# Designing a minibinder against MESH1

The target is guanosine-3',5'-bis(diphosphate) 3'-pyrophosphohydrolase MESH1.

Target sequence: MAAYPQAALLHDTVEDTDTTLDEVELHFGAQVRRLVEEVTDDKTLPKLERKRQQVEQAPHSSPGAKLVKLADKLHNLRDLNRCTPKGWSEHRVQEYFEWAAQVVKGLQGTNQQLEEALKQLFEERGLTL

Starting binder: SERREFIERIFNIAKKRLSHFSKNIKKVLLAIIIAEVFELAEERGFELDEEAIEEIFSIGKEILEDINQ

Here is the predicted structure of the unmutated complex.
């Protein structure tokens, strides 16, 4: 009696994201599901690559995704101005603003009031859209 | 105020629907709802000055804190 059972088990995979998107669609509809997909980073990529992709993909986003991305950047930049994150230098905060300006450049033409609010934040740090 | 009550009503409806989702998905869905609040506020004639923007963010943050309890 020397045979060990070979447990070649299929794992639950990264399907948690797919299941969650199916639940989003069930509760909010297909349009919201597509927005979630468009604005969610690919977490399998390194952080630097995810940030580069946001810049590259911004101008190709749907109008709804562009609006959501503008709101997200406005929120994050206002938070940075109110409270510097623990462990962040002013140089790192400035670099974040510089990156965010590149993303927002690709989102222009979407919502005038959000874009003007962002423009003011960038101008306070010497950045031009 | 009428603007604050309008914004709070939208977020309260959304809060009930968000309880089913993971923390990361709740954040994304809340960003979508915030964007929709911006659009609806403009359609209703509410000004999106600094005070209005702060109200939207403040209510959104309160909802995130309540959901994650």
């Amino acid at each position: 009696m020397a045979a060990y059972p070979q447990a070649a088990l299929l794992h639950d995979t990264v399907e948690d994201t797919d299941t969650t998107l199916d639940e989003v669609e069930l509760h909010f509809g297909a349009q919201v599901r597509r927005l979630v997909e468009e604005v969610t980073d690919d977490k399998t990529l390194p952080k630097l690559e995810r940030k580069r992709q946001q810049v590259e993909q911004a101008p190709h986003s749907s109008p709804g995704a562009k609006l959501v991305k503008l709101a997200d950047k406005l929120h994050n930049l206002r938070d940075l101005n109110r409270c510097t994150p623990k462990g962040w230098s002013e140089h790192r905060v400035q670099e974040y603003f510089e990156w965010a300006a590149q993303v927002v450049k690709g989102l222009q033409g979407t919502n005038q009031q959000l874009e003007e609010a962002l423009k003011q934040l960038f101008e306070e740090r010497g950045l031009t859209l | 105020s009428e603007r604050r009550e309008f914004i709070e009503r939208i977020f309260n409806i959304a809060k009930k629907r968000l309880s089913h989702f993971s923390k990361n998905i709740k954040k994304v869905l809340l960003a979508i709802i915030i964007a929709e609040v911006f659009e609806l506020a403009e359609e209703r004639g509410f000004e999106l000055d600094e005070e209005a923007i702060e109200e939207i963010f403040s209510i959104g943050k309160e909802i995130l804190e309540d959901i994650n309890q």

All structures and binding effects here are computed estimates that only experiments could confirm.

## The middle of binder helix 2

Round 1 tries I34F in the starting design, our first parent, where I34 rests against target A71. Introduced into this binder, I34F is a major predicted setback for binding. The complex has no reliable pose, possibly because a rigid ring needs more room than isoleucine.

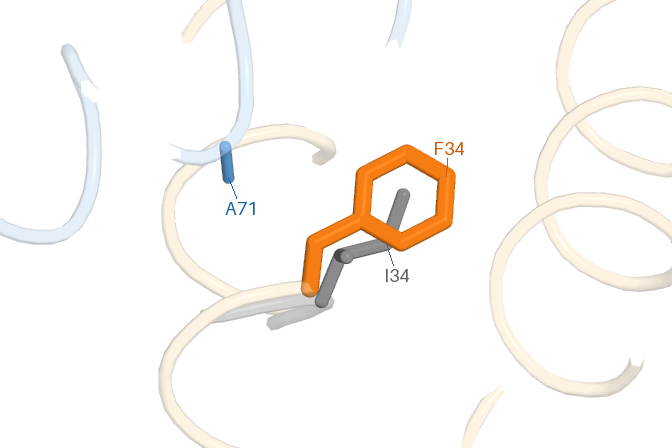
I34F is shown by target A71, with the old side chain gray, the new one orange and the target blue. The close-ups each come from a single predicted structure, whose polar contacts are dashed; the text counts only contacts that most of the models share.

Round 2 is A35W, at an alanine nestled against target L67 and V68. For predicted binding, A35W is strongly detrimental. No convincing pose emerges, and tryptophan is probably too large for a spot where the helices sit so close.

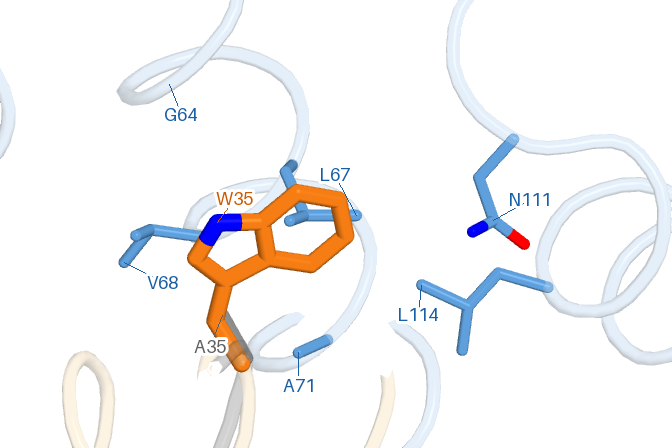
A35W is overlaid on the parent's pose, near target L67, V68, A71 and L114.

Round 3 pairs I34L with E39G, whose original residues touch target A71 and L67, respectively. With these mutations, the complex is expected to form far less readily. The pose is again uncertain. Leucine changes the packing shape and glycine tends to loosen helices, so either could be responsible.

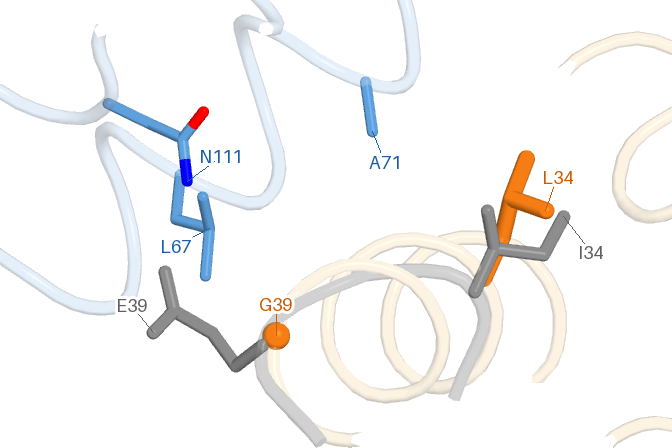
I34L and E39G are overlaid on the parent's pose, beside target L67, A71 and N111.

## Along helix 2 and the neighboring loops

Round 4 combines I25M, on helix 2 against target T20, with L48T, in a loop that grazes target Q113. The pair is expected to raise affinity greatly and becomes the parent. M25 keeps T20 and also reaches target V24 and V36, while T48 still only brushes Q113. A long, flexible methionine filling a hydrophobic patch is a plausible explanation, though neither mutation is tested alone.

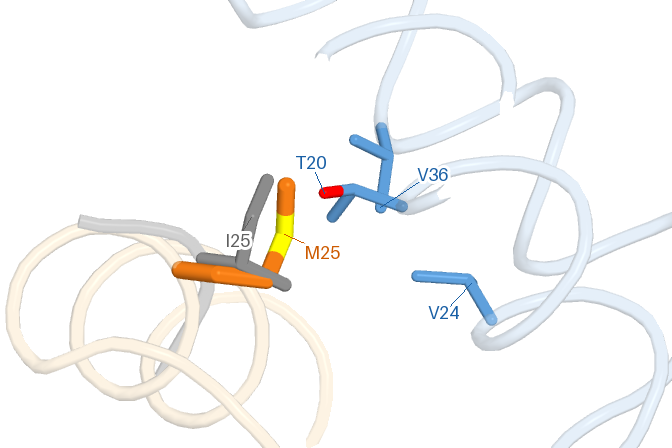
I25M is shown with target T20, V24 and V36.

Round 5 makes I32L and E54D. In the parent, I32 sits among target V32, L35, V36 and V68, and E54 on helix 3 forms salt bridges with target R78 and R82. For this pair, predicted binding is much lower, with no dependable pose. Leucine may fit the cluster poorly, or the shorter aspartate may fall short of the arginines.

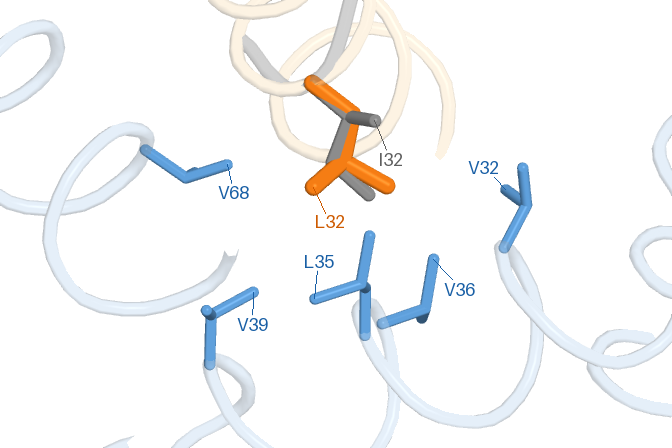
I32L is shown among target V32, L35, V36, V39 and V68.

Round 6 takes I32L alone, in that same hydrophobic cluster. Introduced by itself, it is a large setback for modelled binding, again leaving the pose unresolved. It could therefore account for round 5 without E54D. Leucine matches isoleucine in size but branches farther from the backbone, which suggests this site selects for shape.

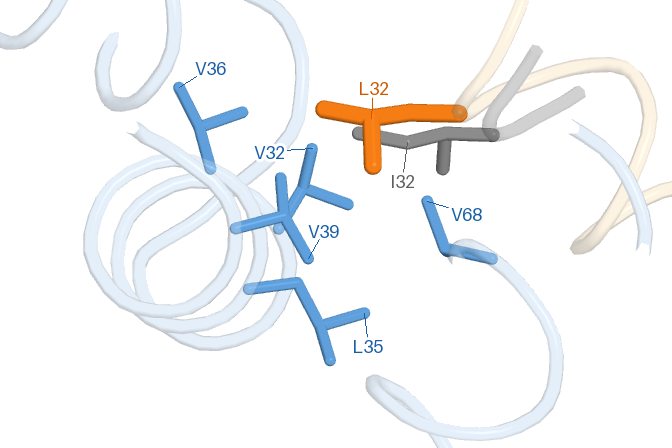
I32L alone is shown against target V32, L35, V36, V39 and V68.

Round 7 tries E42I on helix 2, where the glutamate hydrogen-bonds to target N111. For computed binding, E42I is severely detrimental. I42 only skims target N111 and Q113. Elsewhere, binder L18 picks up target F28 and binder F57 picks up target A71, while binder I53 loses target L74. The likely cost is the hydrogen bond, which a hydrocarbon side chain cannot make.

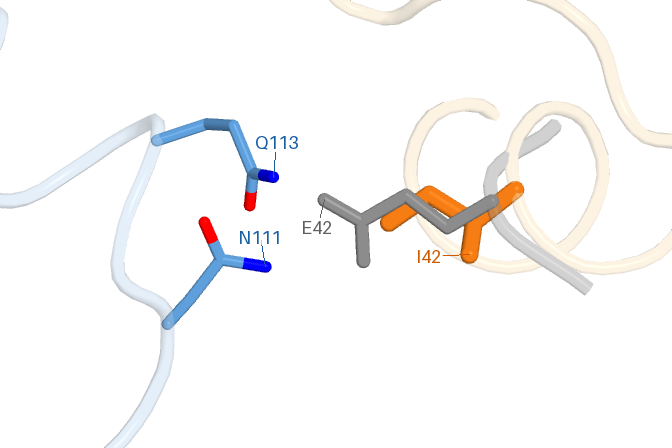
E42I is shown beside target N111 and Q113.

Round 8 is A31K, at a helix 2 alanine in marginal contact with target V68. If the binder takes A31K, its complex is predicted to form more readily, so this becomes the parent. K31 lies against target D72 and forms a salt bridge with it. Lysine's reach and positive charge appear to recruit an acidic partner that alanine left unused.

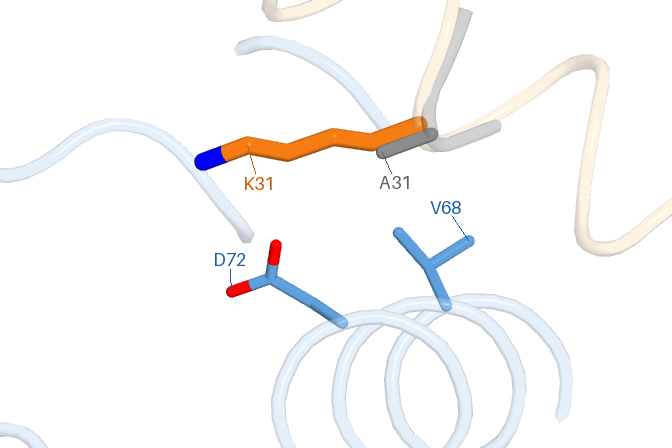
A31K is shown with target V68 and D72.

Round 9 tests S22D in the loop before helix 2, where serine has no lasting target contact. S22D is expected to leave affinity essentially intact, and the parent stays. D22 finds no steady partner either, which probably explains the indifference.

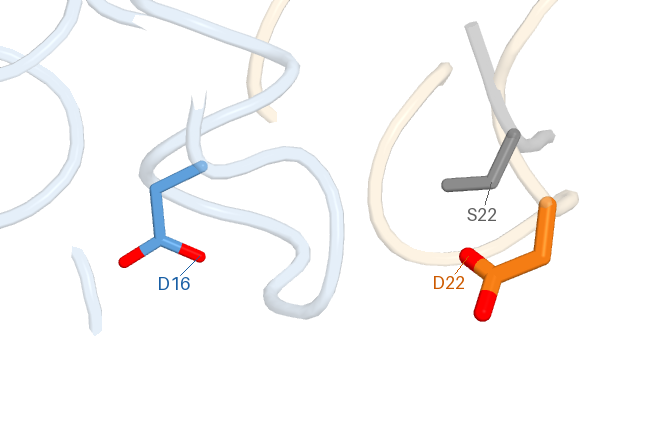
S22D is shown with target D16.

Round 10 joins I32L with T48S. In this parent, I32 touches target L35, V36 and V68, and T48 grazes target Q113. For the pair, predicted binding is far lower. S48 packs against Q113 and hydrogen-bonds to it, including through the backbone, but L32 loses V36. Given round 6, leucine is the likely problem, and the extra polar contacts do not rescue the design.

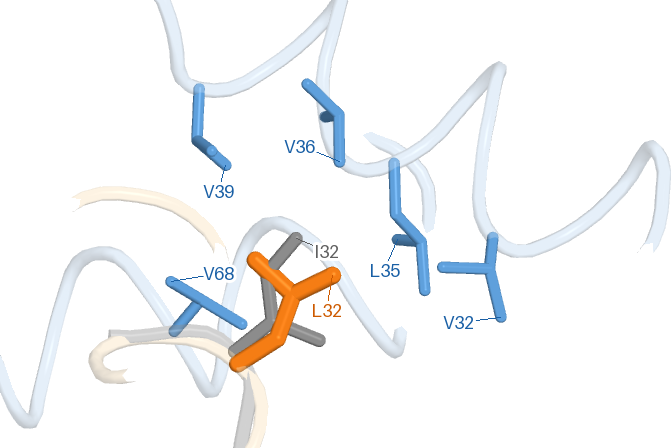
I32L is shown with target V32, L35, V36, V39 and V68.

## The hydrophobic faces of helices 2 and 3

Round 11 combines L29I and A35R. L29 leans on target V24 and F28, and A35 on target L67 and V68. Introduced together, they are a heavy setback for predicted binding, and no trustworthy pose results. A bulky, charged residue at 35 would echo the apparent crowding with tryptophan, but L29I may contribute too.

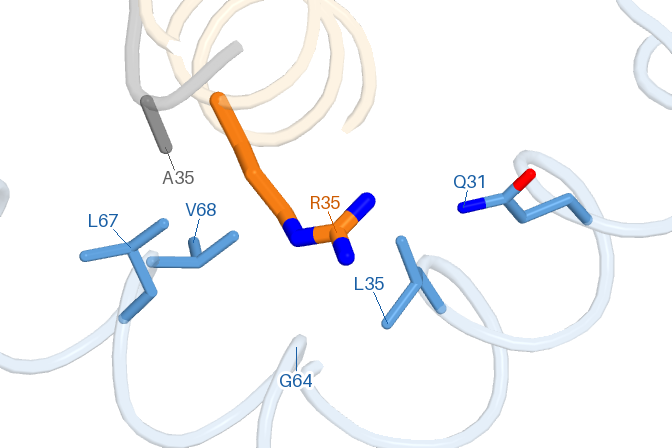
A35R is shown near target Q31, L35, L67 and V68.

Round 12 pairs S22D, at the noncontacting loop position, with F57N on helix 3, where the ring lies across target L74, H75 and R78. For modelled binding, the combination is detrimental. D22 remains unengaged and N57 keeps only H75, although binder I53 gains target L114 and binder R17 hydrogen-bonds to the backbone of target H27. Since S22D alone was neutral, losing the broad aromatic surface is the probable cause.

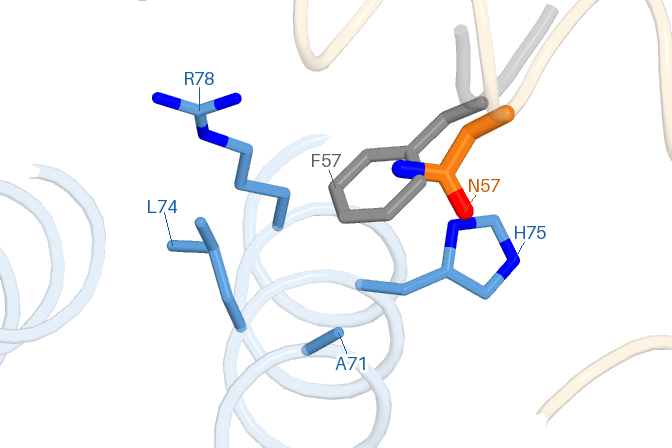
F57N is shown with target A71, L74, H75 and R78.

Round 13 tries L29M, at the leucine against target V24 and F28. With this mutation, the complex is expected to form less readily. M29 keeps both partners and adds target V32, and the bond from binder R17 to the target H27 backbone appears again. These contacts don't explain the decline, though methionine's flexibility may carry a cost here.

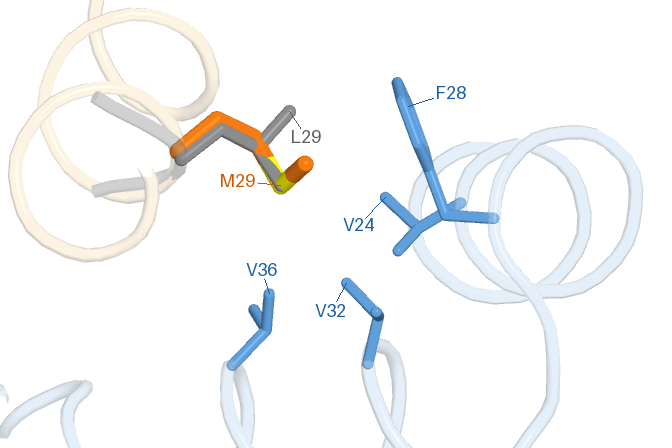
L29M is shown among target V24, F28, V32 and V36.

Round 14 makes A35S, against target L67 and V68, and E42N, at the hydrogen bond to target N111. Together they are expected to lower affinity sharply. S35 retains both neighbors and binder R17 gains the target H27 backbone, but N42 makes no stable contact. Asparagine may be too short to reach N111, or serine's hydroxyl may suit the nonpolar site poorly.

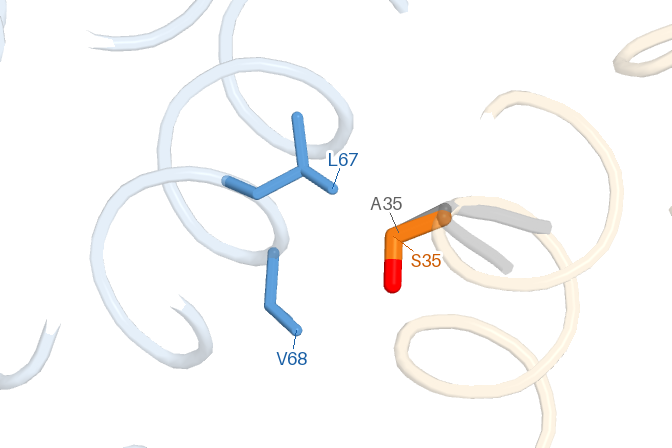
A35S is shown against target L67 and V68.

Round 15 combines L29R and E54L, replacing the leucine on target V24 and F28 and the glutamate paired with target R78 and R82. For these mutations, computed binding is much lower, and the binder cannot be placed with confidence. One puts charge into a hydrophobic patch and the other removes salt bridges, so both are suspects.

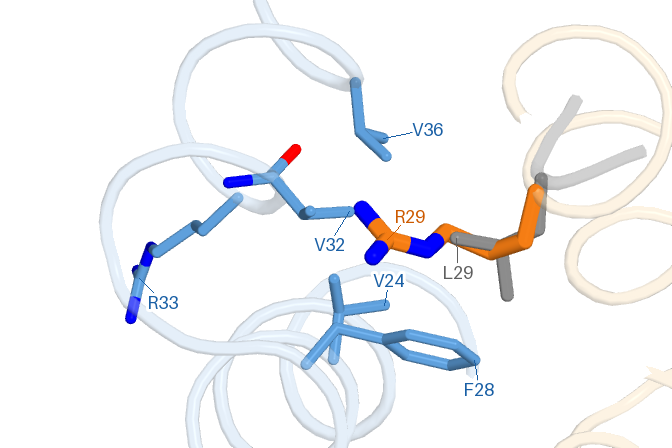
L29R is overlaid on the parent's pose, among target V24, F28, V32, R33 and V36.

## Around the rim of the interface

Round 16 tests E42L, at the glutamate bonded to target N111. Introduced into this binder, E42L is a large predicted setback. Like isoleucine, leucine makes only glancing contact with target N111 and Q113. All three replacements tried here lose the hydrogen bond, supporting the idea that the site needs both polarity and reach.

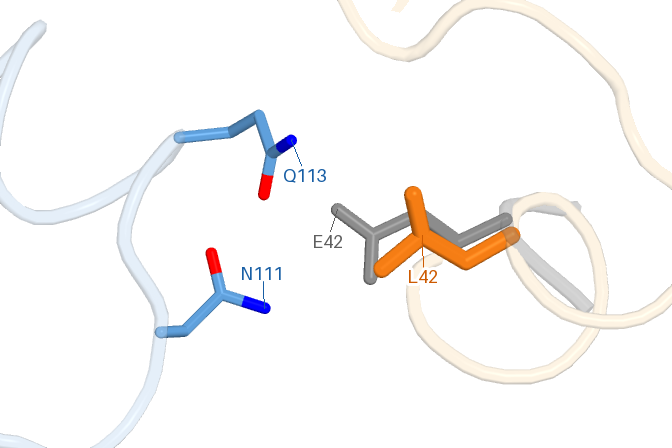
E42L is shown beside target N111 and Q113.

Round 17 is H20Y on helix 1, where histidine rests on target H27. For predicted binding, H20Y is about neutral, so the parent is kept. Y20 makes the same contact, suggesting that either ring will serve.

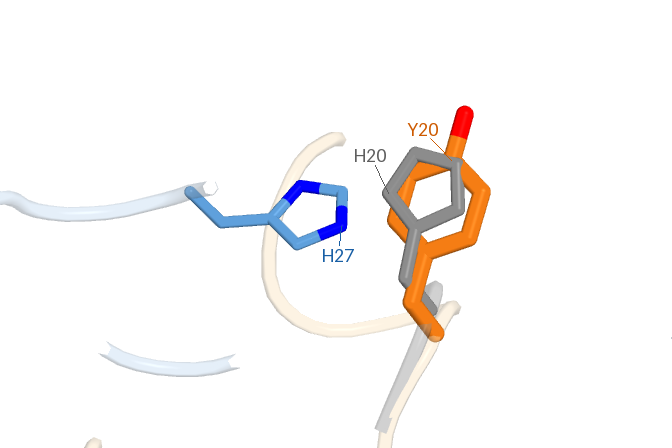
H20Y is shown against target H27.

Round 18 pairs K31V with F38Y. K31 holds the salt bridge to target D72, and F38 on helix 2 touches target N111, Q113 and L114. If the binder takes both, the complex is expected to form far less readily. V31 still touches D72 but cannot pair with its charge, while Y38 keeps L114, hydrogen-bonds to Q113 and loses N111. Binder R17 and L18 gain target H27 and F28, respectively, but binder E54 loses target R82 and binder F57 loses target R78. The missing lysine charge probably matters, although tyrosine's share is unknown.

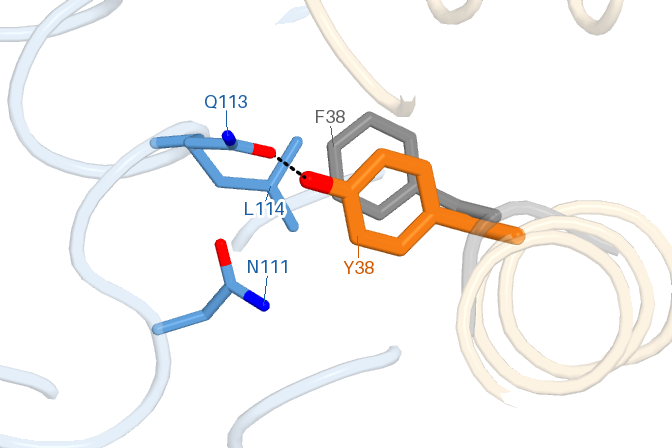
F38Y is shown with target N111, Q113 and L114.

Round 19 combines S22D and D49T, two loop positions without steady target contacts. The pair is expected to raise affinity and becomes the parent. Neither new residue engages the target, so contacts don't explain the gain. S22D alone was neutral, which points to D49T or the combination, perhaps acting through loop shape.

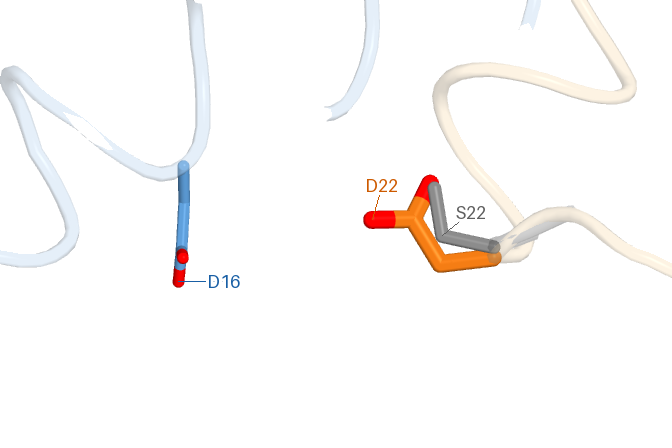
S22D, from the variant also carrying D49T, is shown with target D16.

## What the predictions favor

The best design carries S22D, I25M, A31K, L48T and D49T. It has a confidently modelled interface and is predicted to bind far better than the start.

Final binder: SERREFIERIFNIAKKRLSHFDKNMKKVLLKIIIAEVFELAEERGFETTEEAIEEIFSIGKEILEDINQ

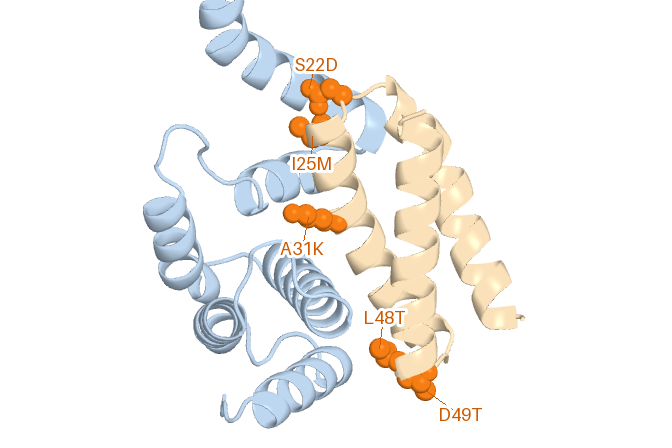
The whole final complex is shown with the target pale blue, the binder pale orange and the changed side chains as orange spheres.

The predictions favor a closely fitted hydrophobic face on binder helix 2. That means isoleucine at 32 among target V32, L35, V36 and V68, leucine at 29 against target V24 and F28, and a small alanine at 35 against target L67 and V68. Methionine at 25 and isoleucine at 34 also look worth keeping. Binder F21, never varied, covers the target's V24 and F28 region, while F38 and F57 supply rings against target L114 and target L74, H75 and R78, respectively.

Around that face, the models favor long, charged side chains: binder K31 for target D72 and binder E42 for target N111. Binder E50 and E54 pair with target R78, though their individual value is untested. Positions 20 and 22 look more tolerant.

The changes to avoid are bulky residues at 34 or 35, leucine at 32, hydrophobic residues at 42, and a small polar residue in place of F57. Even conservative swaps on the hydrophobic face can cost predicted affinity, and extra contacts do not guarantee a gain.